Mutations in a minibinder against the cellobiose-specific EIIB component of the PTS system

Target, the cellobiose-specific EIIB component: MAERTIMLVCAAGMSTSLLVSKMQKAAEAEGIDADIFATAASDADAKLAEKNPDILMLGPQVRYMLSDFQKRVDIPVEVINMQDYGMMNGEKVLKEAEASIAKAN

Starting minibinder: SRIERLERQIERLERRAERLGLDPELLLDFLDLLILYVFNPELIRDRNFQRDQRNHFRREGYSRREIRDFVRRMGDDDFEDIFDLIMDQ

This is the structural model for those sequences.
Amino acid sequence: MAERTIMLVCAAGMSTSLLVSKMQKAAEAEGIDADIFATAASDADAKLAEKNPDILMLGPQVRYMLSDFQKRVDIPVEVINMQDYGMMNGEKVLKEAEASIAKAN
Amino acid sequence: SRIERLERQIERLERRAERLGLDPELLLDFLDLLILYVFNPELIRDRNFQRDQRNHFRREGYSRREIRDFVRRMGDDDFEDIFDLIMDQ
Repeated sequence: MAERTIMLVCAAGMSTSLLVSKMQKAAEAEGIDADIFATAASDADAKLAEKNPDILMLGPQVRYMLSDFQKRVDIPVEVINMQDYGMMNGEKVLKEAEASIAKAN
Repeated sequence: SRIERLERQIERLERRAERLGLDPELLLDFLDLLILYVFNPELIRDRNFQRDQRNHFRREGYSRREIRDFVRRMGDDDFEDIFDLIMDQ
């Protein structure tokens, strides 16, 4: 089991896959053992049950779901910064996720 | 600021799609493209990117007519422009 599991809920498609790939590369470069993946909003509950992530990161397009997820789970739930998402800054998104996990522990 | 205007636009579009019962997956695809084009304007001229997005919609099972009807009901100028870029090659 990876030391960290980071789940993203975003739109389907290329941008989400690229962001995850950049986060994975940042984790590898820093020696962080992380399982990082994205799923569609419609699959989120199943993936939460399957993967038991340490944090749920929401794309800015699904920001409206924030309070609903916060009511349903006991882990940190956060919206990815708009600029970091749009620029595909995987390093900054990963650092935010790690900081939030550390604070929750 | 540009980010604040984009955030307000996204919220408006989400409320409209919910109110009208429009396809949420199509909404998320178009919102993602909107964000991408705002932060990466060079993609407007990237024909490989446009083709890849067309192929994405086809793999998801959307017809051109379904997408056009969605875009018309959303009534957003940027969504119309994105449709023209992606689907009206």

All structures and binding effects described here were computed, and none was measured.

Round 1. The binder received I10M and Q53I. I10, in helix 1, had rested against target M82, while Q53, in helix 4, only grazed target M14. The pair seemed to leave predicted affinity much higher, and this design became the incumbent. M10 kept the M82 contact, I53 settled against M14, and binder E14 traded target Y64 for a salt bridge with target R63. A nonpolar side chain plausibly suited M14 better than an amide, although neither mutation was tested alone.

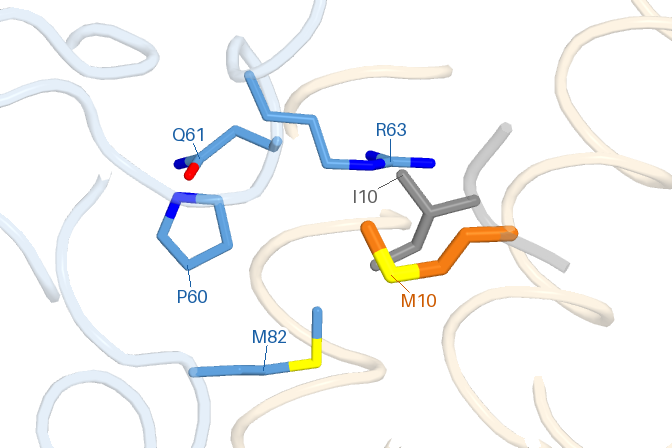
I10M near target P60, Q61, R63 and M82, with the old side chain gray, the new one orange and target residues blue. These views use one predicted model apiece and draw its polar contacts as dashes; only those that persist from model to model count as bonds in the text.

Round 2. L6Y replaced a helix 1 leucine touching target M82, and D52S a helix 4 aspartate skimming target M14. In terms of predicted binding, the variant was on par with the incumbent, which was retained. Y6 reached M82 but binder M10 lost it, perhaps an even exchange. S52 had no lasting target contact.

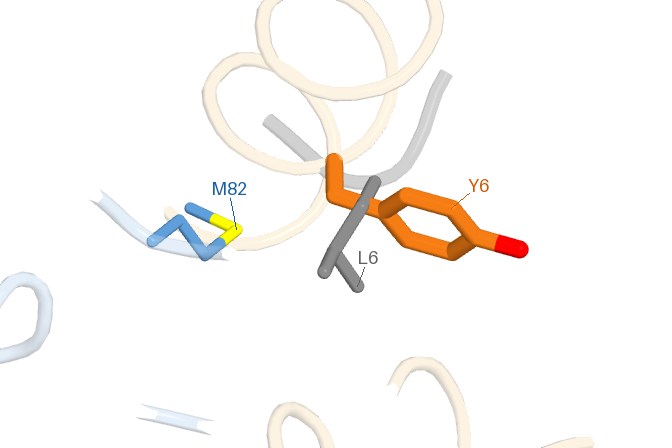
L6Y beside target M82.

Round 3. E7Q altered a helix 1 residue lying against target M82, and D32L removed a helix 2 carboxylate hydrogen-bonded to target S15 and Y85. With these mutations, affinity was expected to decrease sharply. Q7 still touched M82, and L32 met both hydroxyl-bearing residues without bonding to them. Leaving those polar groups beside a hydrocarbon was the likelier cost.

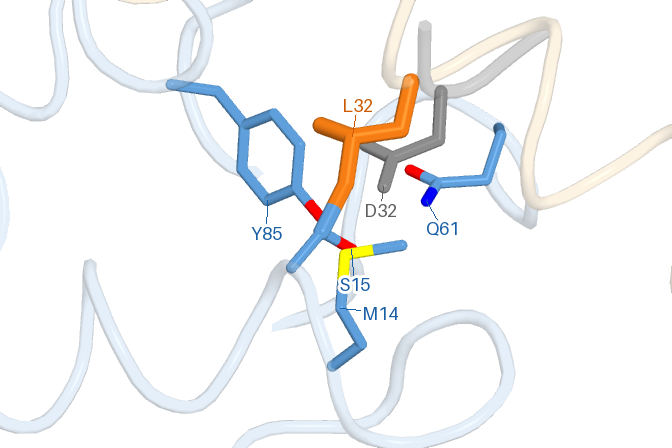
D32L with target M14, S15, Q61 and Y85.

Round 4. I53F enlarged a residue touching target M14, and D81R reversed a charge in helix 6 that had no stable target contact. Once both were made, the modelled interaction was preserved, and the incumbent stayed. F53 lay against M14 and R81 remained unengaged, suggesting that extra bulk at 53 added little.

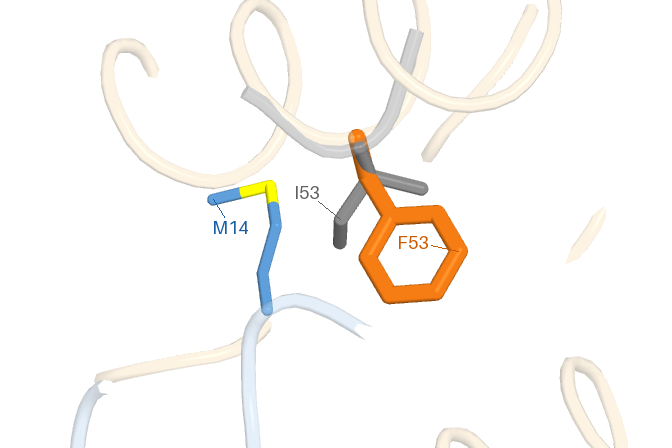
I53F beside target M14.

Round 5. D52G and H56D both fell in helix 4, where D52 had brushed target M14 and H56 leaned on it. They appeared to leave predicted affinity higher, and both were carried forward. D56 touched target G13 and hydrogen-bonded to the M14 backbone, while binder L36 and L43 gained target M88 and binder F49 gained target S15. A carboxylate is a good acceptor for backbone amides, which may explain the gain, though G52 could have contributed.

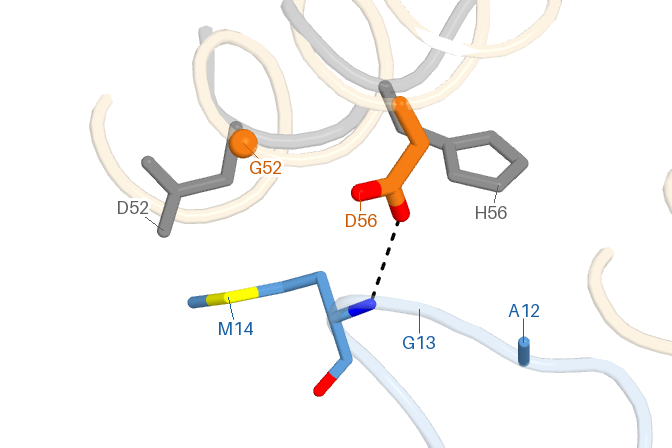
H56D and D52G with target A12, G13 and M14.

Round 6. L28I and D29R changed neighbors in helix 2. L28 had contacted target Q61 and V62, and D29 had scarcely reached target A11. For binding the target, the result was predicted to be superior and became the incumbent. I28 added A11 to the earlier contacts, and R29 hydrogen-bonded to the backbone of target A12. Isoleucine's branching may have fitted between the two target loops, and arginine supplied a long donor that aspartate lacked.

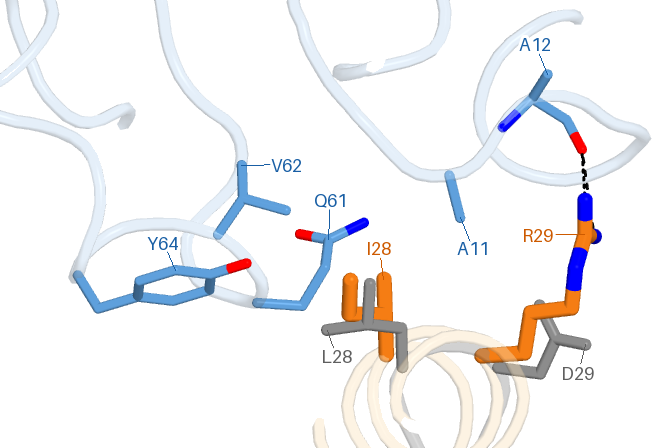
L28I and D29R with target A11, A12, Q61, V62 and Y64.

Round 7. E7F and I35F introduced aromatic rings. E7 had touched target M82, and I35, in helix 2, sat against target P60 and M82. With both present, computed affinity dropped steeply. F7 added target R63, and F35 added target Q61 and Y85. More contacts thus did not mean a better fit, and a ring may have crowded the site.

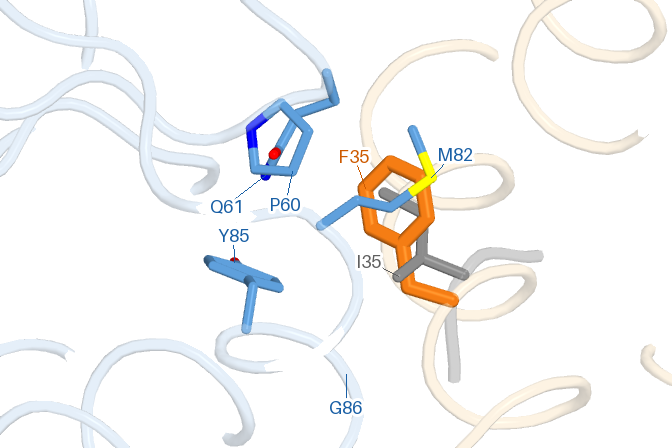
I35F among target P60, Q61, M82, Y85 and G86.

Round 8. E11D shortened a helix 1 residue at the fringe of target R63, and R29Y replaced the arginine bonded to the target A12 backbone. Once these were made, the predicted interaction was undermined. D11 formed a salt bridge with R63 and Y29 kept a bond to A12, but binder I28 lost target Q61 and binder I53 lost target M14. Those losses may have outweighed the new bridge.

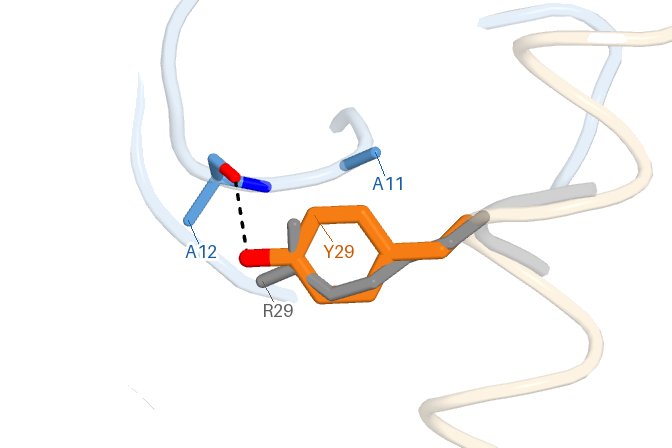
R29Y beside target A11 and A12.

Round 9. D32Q changed the partner of target S15 and Y85, and N40T a loop residue hydrogen-bonded to the target G86 backbone. These mutations seemed to leave modelled affinity lower. All those bonds survived and Q32 added one to target T16, though binder I28 lost target Q61. Together with round 3, this hinted that position 32 needed aspartate's charge or short reach.

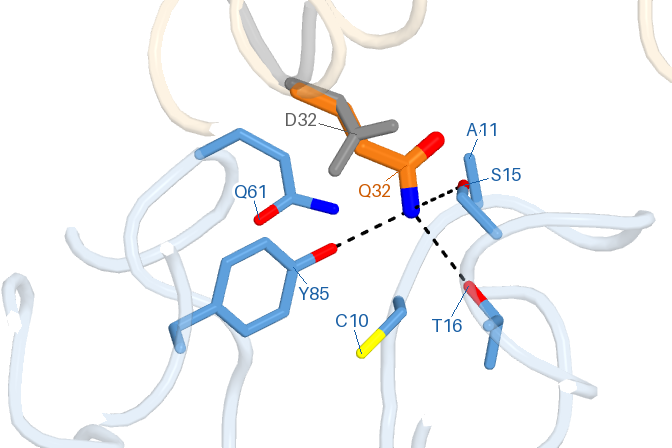
D32Q with target C10, A11, S15, T16, Q61 and Y85.

Round 10. I35R placed a charge at the residue touching target P60 and M82, and N40Q lengthened the one bonded to target G86. In predicted binding, the variant was far inferior to the incumbent. No reliable bound arrangement emerged, so new contacts could not be assigned. Burying a long, charged side chain against proline and methionine was a plausible cause.

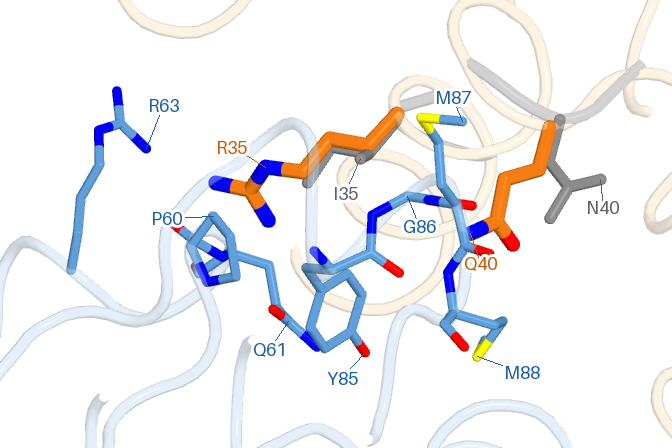
I35R and N40Q, laid onto the earlier design's pose, with target P60, Q61, R63, Y85, G86, M87 and M88.

Round 11. E7I and M10D changed residues that both touched target M82, with M10 also lying along target R63. Under these mutations, affinity was expected to decrease. I7 only grazed the two, and D10 formed a salt bridge with R63 while binder E14 lost its own. The binder apparently swapped one bridge for another and gave up nonpolar cover of M82.

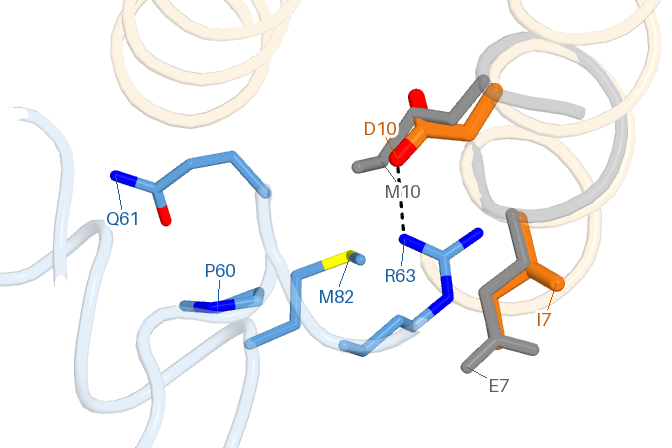
M10D and E7I with target P60, Q61, R63 and M82.

Round 12. F49N was combined with I53F in helix 4. Both original residues had touched target M14, and F49 also met target S15. Once the pair was introduced, the computed interaction was about the same, and the incumbent stood. N49 and F53 both kept M14, although S15 was no longer reached from 49 and binder N40 lost its bond to target G86. The ring at 49 seemed dispensable, at least alongside F53.

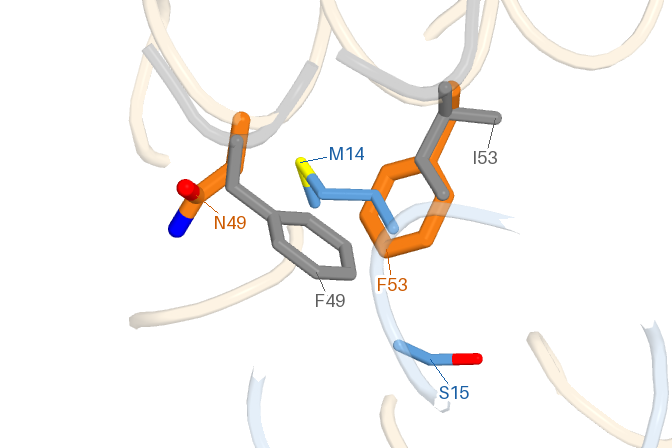
F49N and I53F with target M14 and S15.

Round 13. L43I altered a helix 3 residue nestled against target L18 and M88, and D56V removed the carboxylate bonded to the target M14 backbone. The two appeared to leave predicted affinity much lower. I43 hardly reached its former partners, and V56, unable to form the bond, only brushed target A12 and G13. Either loss could have been responsible.

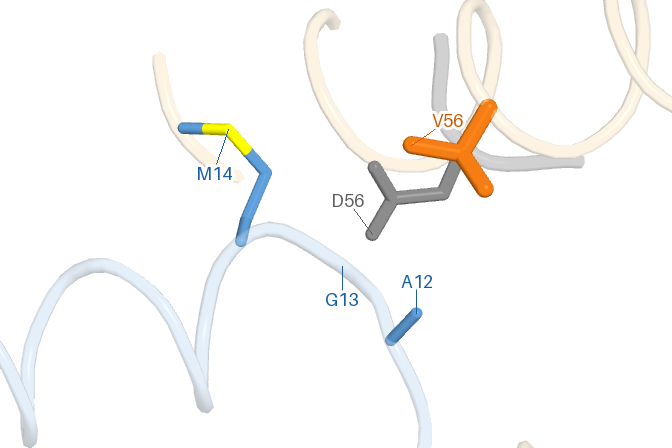
D56V near target A12, G13 and M14.

Round 14. E7D shortened a residue touching target M82, and F49A removed the ring lying against target M14 and S15. As a binder of the target, this variant was predicted to be far inferior. D7 formed a salt bridge and a backbone hydrogen bond with target R63, and A49 kept only M14. Binder D32 lost its bond to S15 and binder I28 lost target Q61, so a shift in helix 2 may have been the cost.

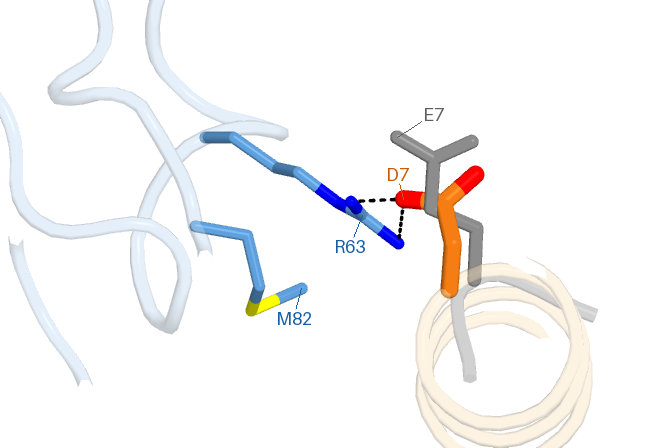
E7D with target R63 and M82.

Round 15. F39Y added a hydroxyl to the helix 2 ring covering target M82, Q83 and G86, and L43F enlarged the residue touching target L18 and M88. With these changes, expected affinity fell greatly. Both kept their partners and Y39 added target M87, but binder N40 lost target G86 and binder I53 lost target M14. The larger side chains may have pushed the surfaces apart.

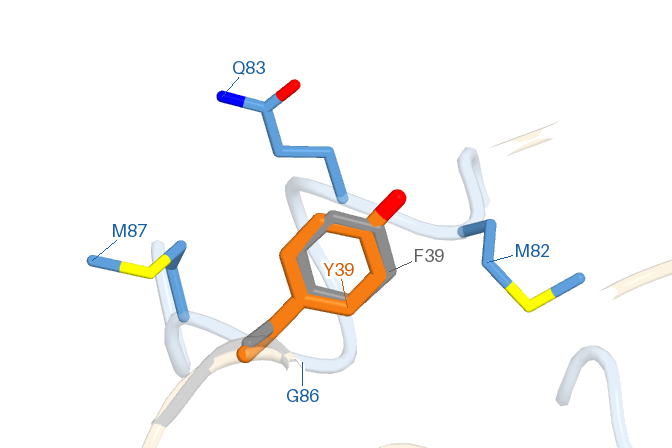
F39Y with target M82, Q83, G86 and M87.

Round 16. E7V and N40S replaced residues that had touched target M82 and bonded to the target G86 backbone, respectively. Once they were in place, the modelled interaction was preserved, and the incumbent was kept. V7 only skimmed target R63 and M82, while S40 maintained the bond. A small polar residue apparently sufficed at 40.

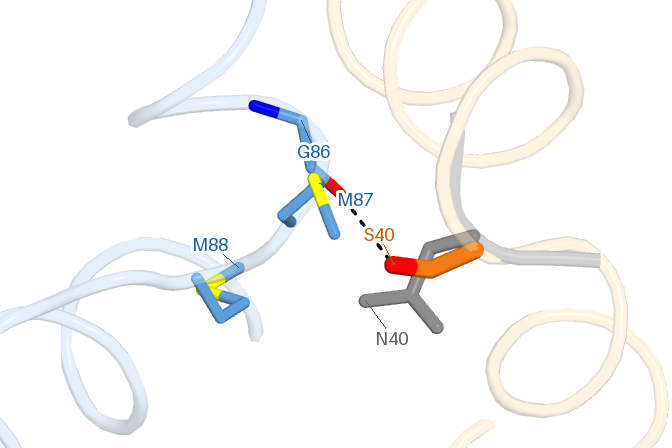
N40S with target G86, M87 and M88.

Round 17. E7S shrank the residue beside target M82, while I35F again enlarged the one against target P60 and M82. The combination seemed to leave computed affinity far lower. S7 scarcely met M82, and F35 again extended to target Q61 and Y85. The same result with large and small residues at 7 pointed to F35 as the likely problem.

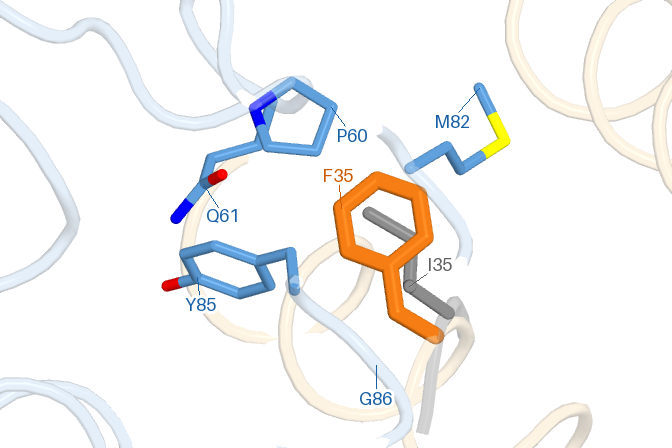
I35F with target P60, Q61, M82, Y85 and G86.

Round 18. E7L and E11K removed two helix 1 carboxylates, one against target M82 and the other just reaching target R63. In terms of predicted binding, the variant matched the incumbent, which remained. L7 touched both target residues, and K11 stayed peripheral. Neither acidic group appeared essential.

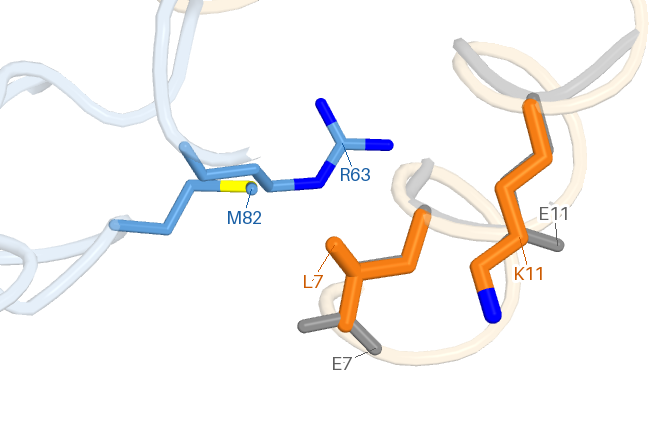
E7L and E11K with target R63 and M82.

The best design was the incumbent from round 6, carrying I10M, L28I, D29R, D52G, Q53I and H56D. It had a confidently modelled interface and was predicted to bind far better than the start.

Final sequence: SRIERLERQMERLERRAERLGLDPELLIRFLDLLILYVFNPELIRDRNFQRGIRNDFRREGYSRREIRDFVRRMGDDDFEDIFDLIMDQ

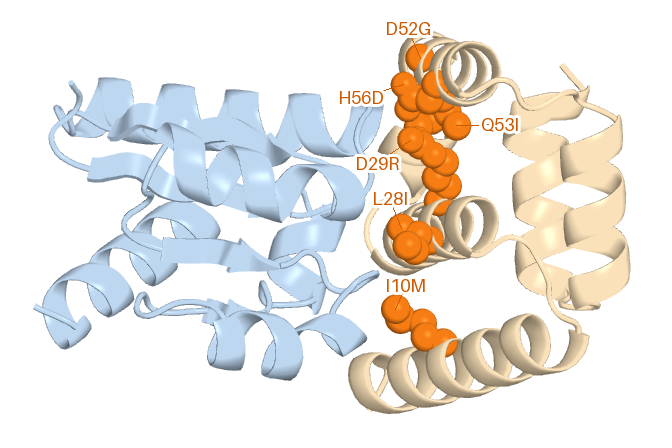
The final complex, with the target pale blue, the binder pale orange and side chains that differ from the start as orange spheres.

Overall, the predictions favored nonpolar cover of the target's methionines: binder L6, M10, I35 and F39 around M82, L36 and L43 at M88, and isoleucine or phenylalanine at binder position 53 against M14. They also favored I28 between the target's A11 and Q61 loops. The preferred polar contacts were binder D32 with target S15 and Y85, binder D56 and R29 with the target backbone at M14 and A12, and binder E14 with target R63. Asparagine or serine served at binder position 40, and position 7 tolerated valine or leucine.

The predictions disfavored aromatic or charged residues at binder position 35 and replacement of D32, D56 or L43. Variants with new aspartates bridging to target R63 also fared worse. Because mutations came in pairs, these individual preferences remained inferences.